# Side-chain swaps in an antibody against a helix-turn-helix protein

A surface that mixes acidic, basic and nonpolar side chains with exposed loop backbone asks a binder to satisfy charge, shape and hydrogen bonding together. Such a site, on a helix-turn-helix domain-containing protein from *Bifidobacterium dentium*, was the target of an antibody Fv. All structures and binding effects were computed, not measured.

Target sequence: MEFLNKVPNRLITARELSAITGIAAGTLGNWRSTGRGPAFMKIGGGVFYDPSDVREFFLSVPKIRATWEGR

Starting Fv: VH: QVQLKQSGPGLVQPGGSLSITCTVSGFSLTSYGVHWVRQSPGKGLEWLGVIWGDGDTNYNTPFTSRLSINKDNSKSQVFFKMNSLQSNDTAIYYCARPYYKNSYNLDYWGQGTLVTVSA VL: DIQMTQSPVILSVSPGERVSFSCRASQSIELRLHWYQQRTNGSPRLLIKYATTLLSGIPSRFSGSGSGTDFTLSINSVESEDIADYYCQQTYDLTSTFGAGTKLELK

The two are predicted to dock like this:
């Protein structure tokens, strides 16, 4: 995943993560509410991601060839 | 201090059912998936399935018709049930926690449960 | 399913020797390859994640390399505690698969 090379070695805002990954900010927010995305932190009322959580999450997502194949 | 402890060994007659309880400590079942893997002389290590933090499940295709994984988050227990066992289902069955919440690489393993399917 | 082929079946070495384990995937799995150690009567132990990253607590004599289809686990100076079976695992697709393993034994 080439976009992971663009993850900076610092805390990442939700806006930055959306820009890096191409995933809509609203989708990232839904993932935070449902517990389905990268782990995150609330700092001073803002949402931040640790680069290690971002990398681990996206490296963990399997590739799907077809939905009928396994789910 | 992450631990997964499995219920003891089982002897199952052909056509019978297998039930294993995996009791976890040191992490929340709402945060991490719990995977099941078996190990047999014939097929080695085989991934069987997973129950995720939200209760969703994913099963390896050959087992979809006879495997059921459930859990009780408040008791920190995962329940593995497989039906219609035959002799080639003789194996050591493991529950395991992934390295990361949604991952498939398995960081912590239970001690294993030997299951023998006798004629 | 993605087939994982490990070779050789058995490695026999003397203490202090360098040893390498081979794992080959039937298609590219990028870096989604993990190595496990299993001692007699033990559960598998995750050694290396994503081809090259050692887990915390794993001795530095272990290393991993490779990408795509060909992967190698190496021990640069074998110790008696390293006697075990070693397995690779792919996590590229929804159905994770393991290699058949390589047994490490002392001469």
């Amino acid at each position: 995943m080439e976009f992971l090379n663009k993850v900076p070695n610092r805390l990442i805002t939700a806006r930055e993560l959306s820009a890096i990954t191409g995933i809509a900010a609203g989708t990232l927010g839904n993932w935070r509410s449902t517990g389905r995305g990268p782990a995150f932190m609330k700092i001073g009322g803002g949402v931040f991601y640790d680069p290690s959580d971002v990398r681990e999450f996206f490296l963990s997502v399997p590739k799907i060839r077809a939905t009928w194949e396994g789910r | 201090q992450v631990q997964l402890k499995q219920s003891g060994p089982g002897l199952v007659q052909p056509g019978g059912s297998l039930s294993i309880t995996c009791t976890v400590s040191g992490f929340s079942l709402t945060s991490y998936g719990v995977h099941w893997v078996r190990q047999s002389p014939g097929k080695g290590l085989e991934w069987l399935g997973v129950i995720w933090g939200d209760g969703d499940t994913n099963y390896n295709t050959p087992f979809t018709s006879r495997l059921s994984i459930n859990k009780d988050n408040s008791k920190s227990q995962v329940f593995f049930k497989m039906n219609s066992l035959q002799s080639n289902d003789t194996a050591i069955y493991y529950c395991a926690r992934p390295y990361y919440k949604n991952s498939y690489n398995l960081d912590y393993w239970g001690q294993g449960t030997l299951v023998t399917v006798s004629a | 399913d993605i087939q994982m082929t490990q070779s050789p079946v058995i490695l026999s070495v003397s203490p202090g020797e360098r040893v390498s384990f081979s794992c080959r995937a039937s298609q590219s799995i990028e870096l989604r390859l993990h190595w496990y150690q299993q001692r007699t009567n033990g559960s598998p132990r995750l050694l290396i994640k994503y081809a090259t990253t050692l887990l915390s607590g794993i001795p530095s004599r272990f290393s991993g390399s490779g990408s795509g289809t060909d992967f190698t686990l190496s021990i640069n100076s074998v110790e008696s505690e390293d006697i075990a079976d070693y397995y690779c695992q792919q996590t590229y697709d929804l159905t994770s698969t393991f290699g058949a393993g390589t047994k490490l034994e002392l001469k």

Numbering is sequential along each chain. Antibody residues are marked heavy or light, and unmarked residues belong to the target. Each mutant was made from the running best, initially the starting Fv, and compared with it.

## 1. Heavy Y100S, light T91W and light Y92W

Heavy Y100 in CDR-H3 hydrogen-bonded to D53 and the A39 backbone and lay against D53, E56 and F57. In CDR-L3, light T91 grazed P62, while light Y92 rested on K63 and paired with its backbone. The swaps made the Fv a much poorer predicted binder. No reliable complex emerged, leaving the cause unresolved, although serine could hardly match tyrosine's reach.

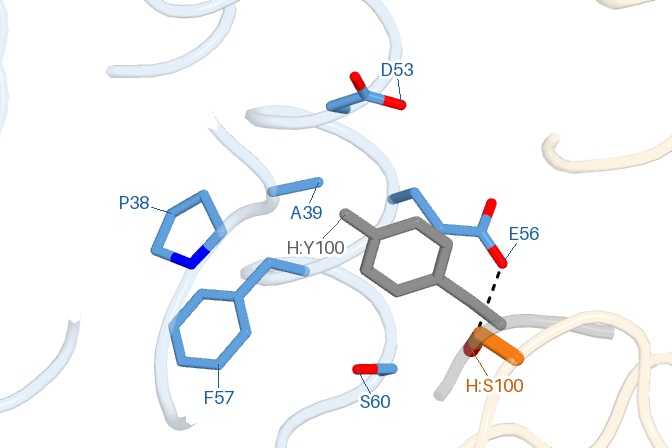
Heavy Y100S is shown with the old side chain gray, the new one orange, and target residues including A39, D53 and F57 blue. These views use one predicted model apiece and draw its polar contacts as dashes; only those that persist from model to model count as bonds in the text.

## 2. Light R32V

Light R32 in CDR-L1 hydrogen-bonded to the V61 backbone, close to the like charge of K63. The predicted effect of valine on binding was negative. It only brushed L59, and the salt bridge from light E30 to K63 disappeared. Losing a long hydrogen-bond donor apparently outweighed any relief of repulsion.

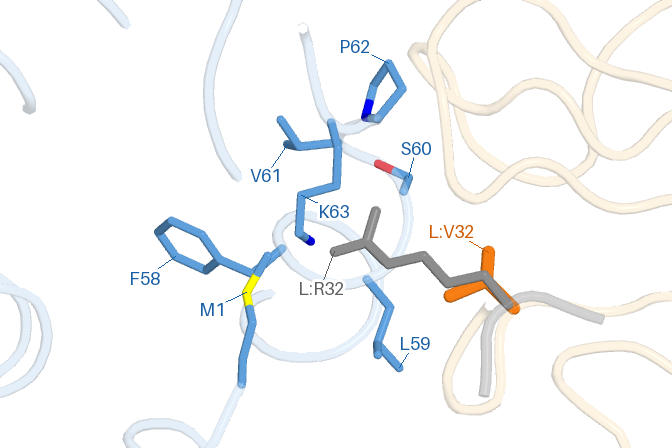
Light R32V is shown with target L59, V61 and K63.

## 3. Heavy S103T, light D93G and light L94Q

Heavy S103 in CDR-H3 skimmed S60. In CDR-L3, light D93 lightly met P62, K63 and R65, and light L94 nestled against P62, I64 and G70. The mutant showed a large loss in computed affinity. It could not be placed with confidence, so the cost of putting polar glutamine against a nonpolar patch remained only one possible explanation.

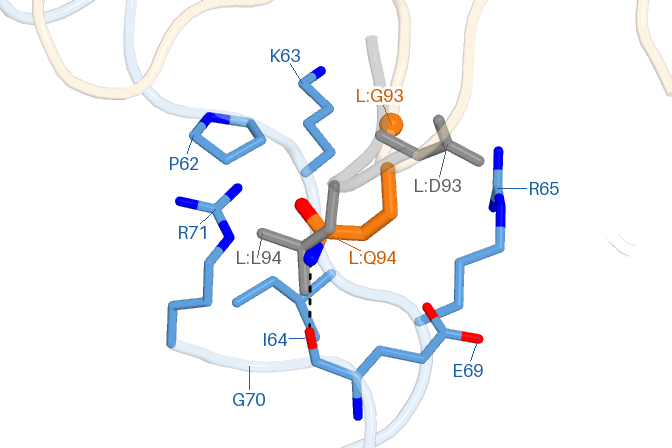
Light L94Q and light D93G are shown with target P62, K63, I64 and G70.

## 4. Heavy Y100W and heavy N102F

Heavy Y100 linked A39 and D53 through hydrogen bonds, and its CDR-H3 neighbour heavy N102 lay against F57. After both swaps, the complex was predicted to form less readily. Tryptophan merely grazed G37, E56 and S60, phenylalanine leaned on R36, and heavy K101 lost its bond to G37. The larger rings probably disturbed the loop's polar network.

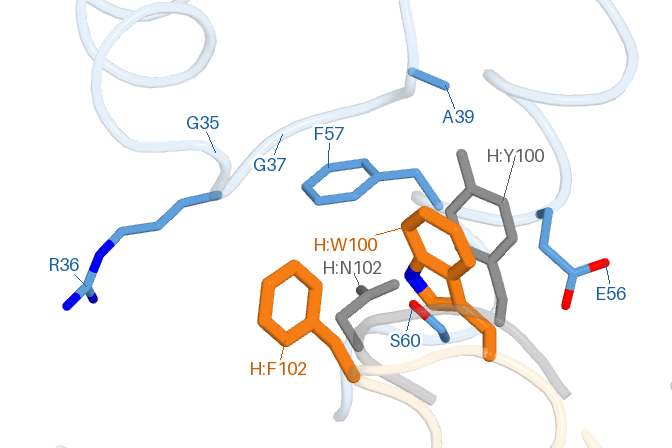
Heavy Y100W and heavy N102F are shown with target R36, G37, E56 and F57.

## 5. Light E30T and light Y92L

Both original residues engaged K63, light E30 in CDR-L1 by a salt bridge and light Y92 by packing and backbone pairing. For this mutant, modelled binding was far lower. Leucine preserved the tyrosine's contacts, but threonine found no lasting partner, and light R32 lost its bond to V61. This suggested a loosened CDR-L1, though neither swap was tested alone.

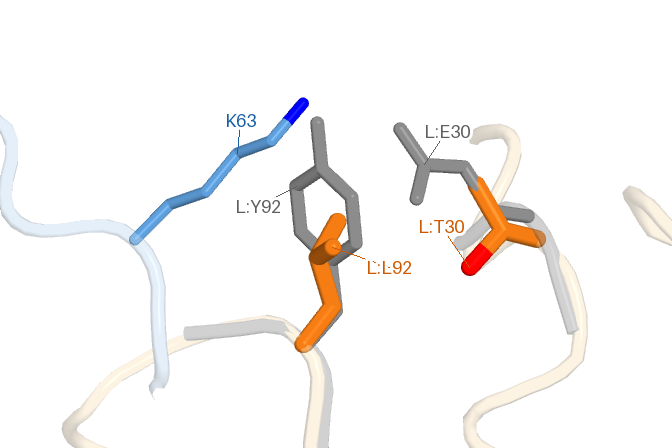
Light Y92L and light E30T are shown with target K63.

## 6. Heavy K101L, light K49R and light T91F

Heavy K101 in CDR-H3 hydrogen-bonded to the backbone of G35 and G37, light K49 in the framework formed a salt bridge with E56, and light T91 grazed P62. Carrying these swaps, the Fv was expected to bind more weakly than the running best. Arginine kept the bridge and phenylalanine met S60, but leucine only brushed G37 and A39. Its side chain cannot donate hydrogen bonds, a plausible source of the loss.

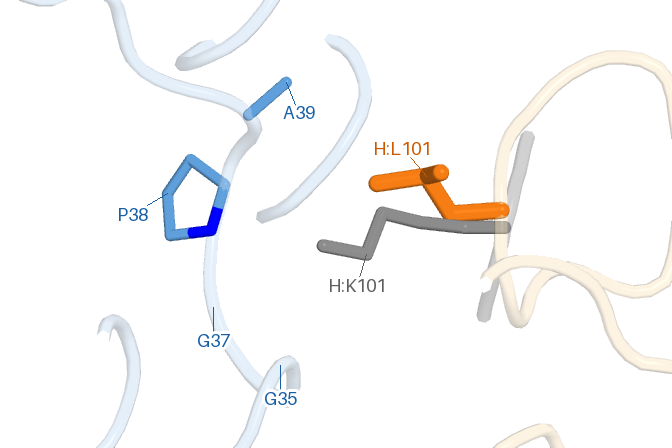
Heavy K101L is shown with target G35, G37, P38 and A39.

## 7. Heavy Y59G and light D93M

Heavy Y59 in CDR-H2 had no persistent target contact, and light D93 only skimmed P62, K63 and R65. Relative to the running best, the pair made a better predicted binder and was carried forward. Glycine paired backbone to backbone with G70, methionine lay along K63 and R65, and light L94 gained a backbone bond to K63. Methionine may suit the aliphatic stems of those basic residues, but either swap could have driven the gain, which came despite loss of the light E30 salt bridge.

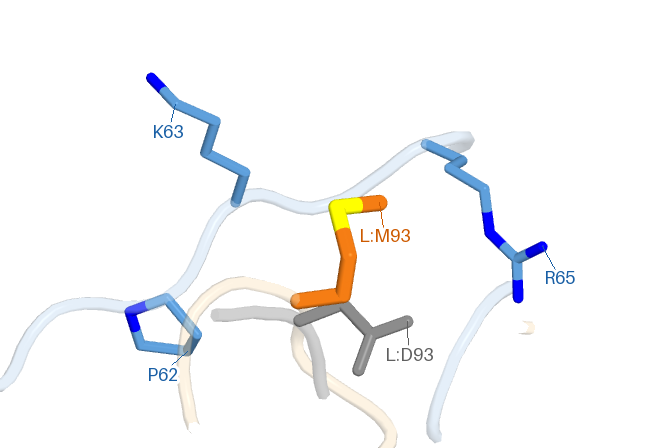
Light D93M is shown with target P62, K63 and R65.

## 8. Heavy Y99I

Heavy Y99 in CDR-H3 rested against E56. The computed effect of isoleucine was strongly negative. It scarcely reached E56, and adjacent heavy Y100 lost its hydrogen bonds to A39 and D53. The original ring therefore seemed to help position its neighbour.

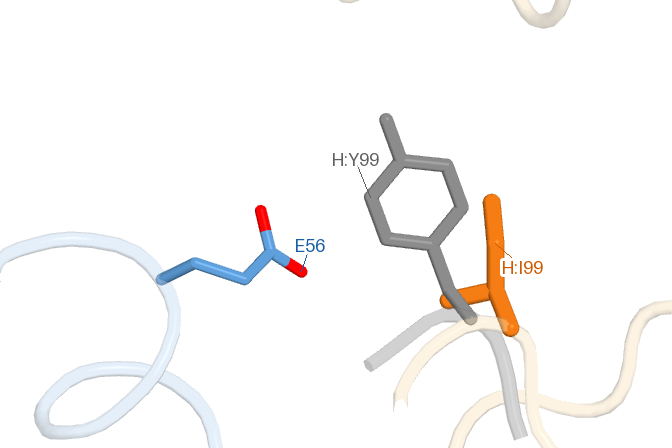
Heavy Y99I is shown with target E56.

## 9. Heavy N102Y and light M93D

Heavy N102 lay against F57 and by now also bonded to its backbone, while light M93 contacted K63 and R65. This mutant suffered a large loss in predicted affinity. No dependable structure was available to explain it, and either the bulky tyrosine or the return to aspartate could have contributed.

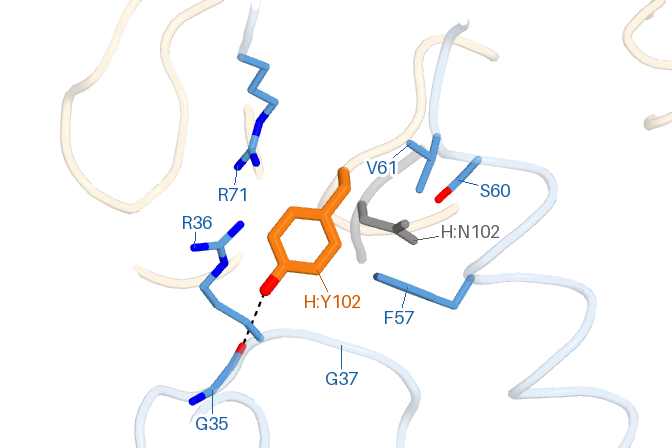
Heavy N102Y is shown with target R36, F57, S60 and V61.

## 10. Heavy Y99K and light E30S

Heavy Y99 leaned on E56, whereas light E30 now only brushed M1 and K63. With these swaps, the complex was predicted to form far less readily. Neither new residue held a contact, and heavy Y100 and heavy N102 lost their bonds to D53 and F57, respectively. Lysine did not pair with E56 despite its opposite charge, again suggesting that the ring supported the loop.

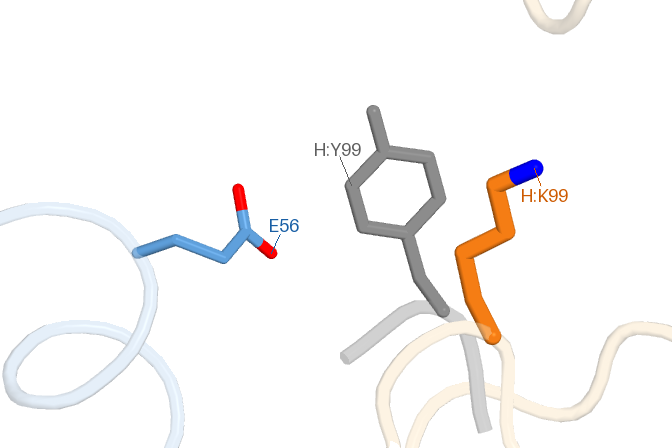
Heavy Y99K is shown with target E56.

## 11. Light Y50W

Light Y50 in CDR-L2 lay against L59 and hydrogen-bonded to its backbone and to S60. With tryptophan, predicted binding was higher, and this mutant became the running best. The indole hydrogen-bonded to E56 and spread across E56, L59 and S60. A broader ring that still carried a donor probably suited this partly polar helix face.

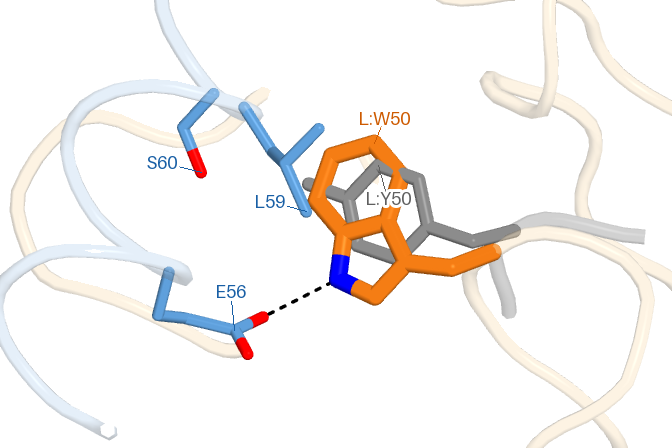
Light Y50W is shown with target E56, L59 and S60.

## 12. Heavy D107A

Heavy D107, at the base of CDR-H3, made no sustained contact with the target. Carrying alanine, the Fv was expected to bind about as well as the running best, which was retained. Alanine likewise found no partner, consistent with a position outside the interface.

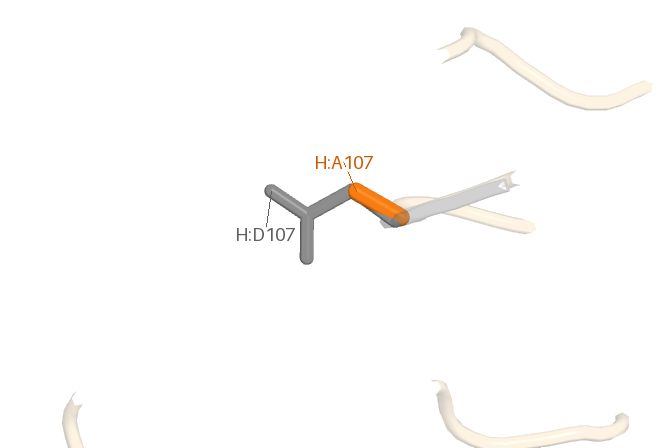
Heavy D107A is shown with no target residue near enough to draw.

## 13. Heavy Y104T and light E30M

Heavy Y104 in CDR-H3 sat against P62, and light E30 now hydrogen-bonded to the M1 backbone. The swaps produced a much poorer predicted binder. Its position on the target was uncertain. Aromatic rings often stack well on proline, which threonine could not reproduce, but the two swaps' effects were inseparable.

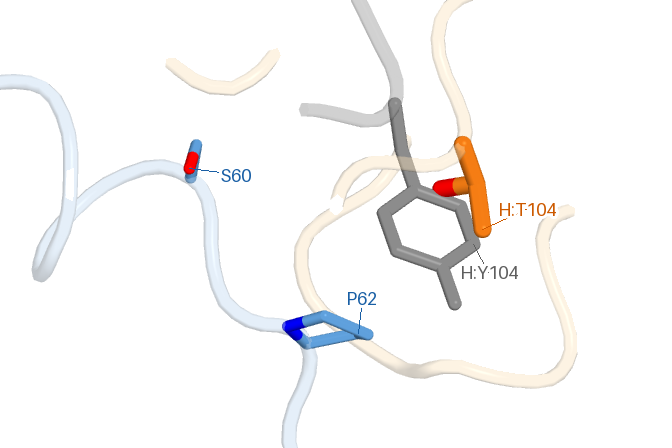
Heavy Y104T is shown with target S60 and P62.

## 14. Light E30D and light R32F

Light E30 bonded to the backbone of M1, and light R32 to that of L59 and V61. The modelled effect on binding was strongly negative. The shorter aspartate only grazed M1, and phenylalanine lay against L59 without hydrogen bonding. As with valine, nonpolar contact seemed a poor substitute for a donor at light position 32.

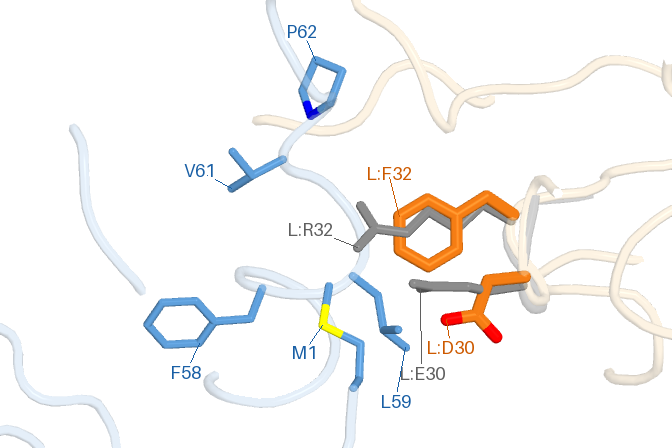
Light R32F and light E30D are shown with target M1, L59 and V61.

## 15. Heavy S103H

Heavy S103 made only glancing contact with S60. The histidine mutant showed a large loss in computed affinity. Its ring pressed against E56 and S60, while heavy Y99 lost contact with E56 and heavy Y100 lost its bonds to A39 and D53. The added bulk apparently displaced more valuable interactions.

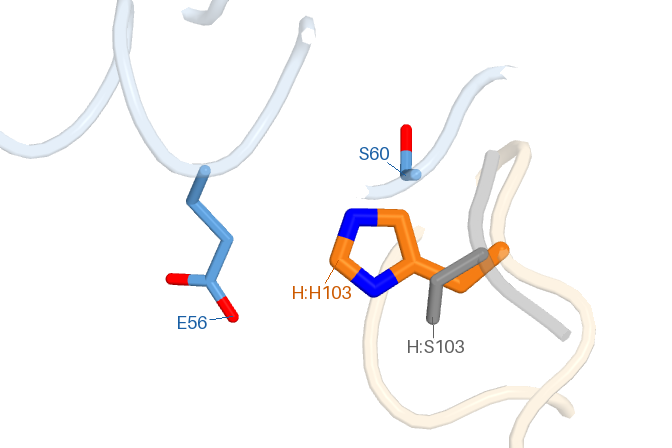
Heavy S103H is shown with target E56 and S60.

## 16. Light T95K

Light T95 in CDR-L3 just reached E69. After the swap, the complex was predicted to form about as readily, and threonine was kept. Lysine also only brushed E69, so the nearby opposite charges yielded no salt bridge.

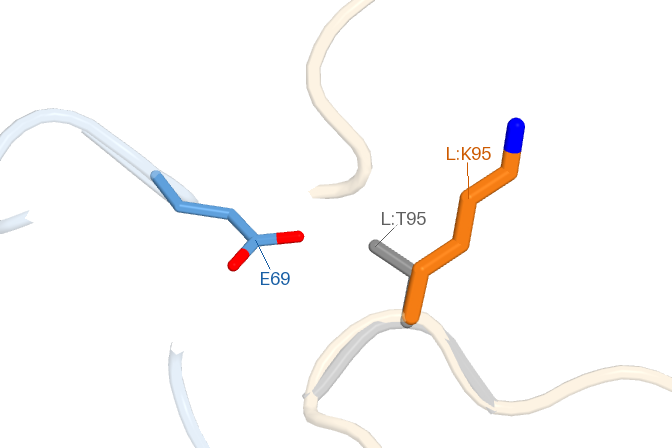
Light T95K is shown with target E69.

## 17. Light K49R

Light K49 formed a salt bridge with E56. For arginine, modelled binding was steady, and the swap was not adopted. The bridge persisted with some added packing, suggesting that either cation served and that the loss in mutant 6 arose from its other swaps.

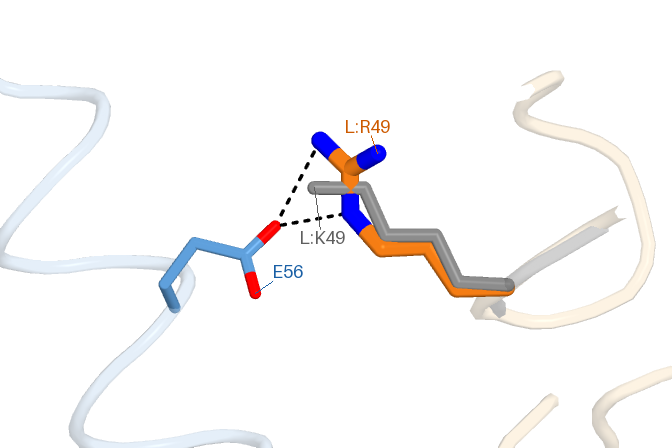
Light K49R is shown with target E56.

## 18. Heavy G59K, heavy D107A and light R32K

Heavy G59 paired with the G70 backbone, heavy D107 had no stable contact, and light R32 bonded to the L59 and V61 backbone near K63. Carrying all three swaps, the Fv was predicted to bind more strongly and became the running best. Heavy K59 kept the backbone pairing, which thus did not require glycine, and added contact with R71. Light K32 lay against L59 and bonded to its backbone without crowding the charge of K63. Heavy A107 remained out of contact and had been neutral alone, so one or both lysines probably supplied the gain.

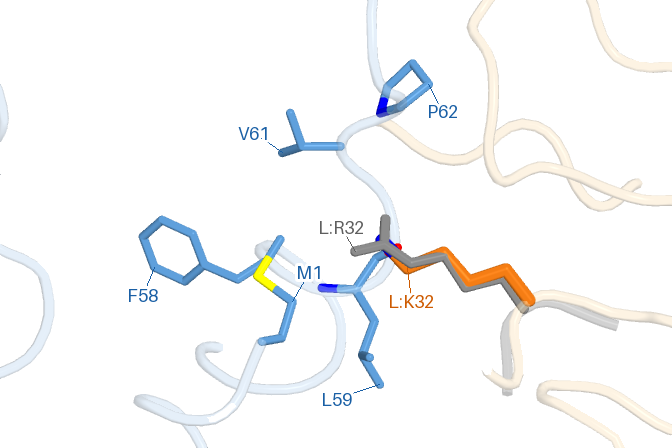
Light R32K is shown with target F58, L59 and V61.

## What the target asked of a binder

Mutant 18 was the best design overall, with a confidently modelled interface and far better predicted binding than the start. Relative to the starting Fv, it carried heavy Y59K, heavy D107A, light R32K, light Y50W and light D93M.

Final Fv: VH: QVQLKQSGPGLVQPGGSLSITCTVSGFSLTSYGVHWVRQSPGKGLEWLGVIWGDGDTNKNTPFTSRLSINKDNSKSQVFFKMNSLQSNDTAIYYCARPYYKNSYNLAYWGQGTLVTVSA VL: DIQMTQSPVILSVSPGERVSFSCRASQSIELKLHWYQQRTNGSPRLLIKWATTLLSGIPSRFSGSGSGTDFTLSINSVESEDIADYYCQQTYMLTSTFGAGTKLELK

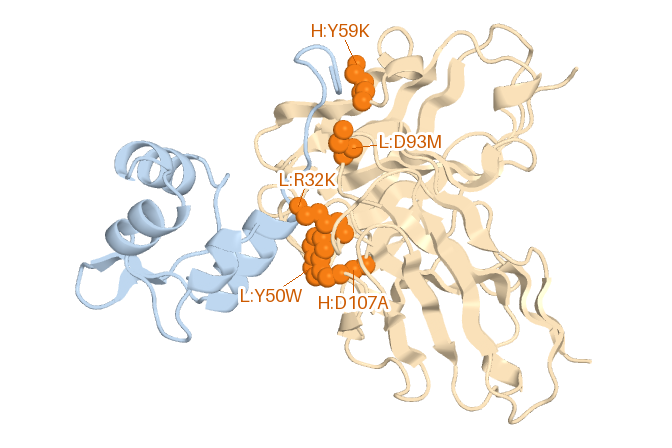
The whole final complex is shown with the target pale blue, the binder pale orange, and side chains that differ from the start as orange spheres.

The predictions favoured preserving the contact residues of CDR-H3: tyrosines at heavy 99, 100 and 104 against E56, D53 and P62, respectively, lysine at heavy 101 for the G35 and G37 backbone, asparagine at heavy 102 against F57, and a small residue at heavy 103. Of these, only heavy 99 and 103 were tested by single swaps.

Around that core, they favoured tryptophan at light 50, a cation at light 49 for E56, and a long hydrogen-bond donor at light 32. Combined swaps also pointed to nonpolar side chains at light 93 and 94 along the target's P62 to R65 stretch, and to backbone pairing between heavy 59 and G70. They disfavoured replacing the CDR-H3 tyrosines, crowding that loop with larger rings, and trading hydrogen bonds to the target backbone for nonpolar contact alone.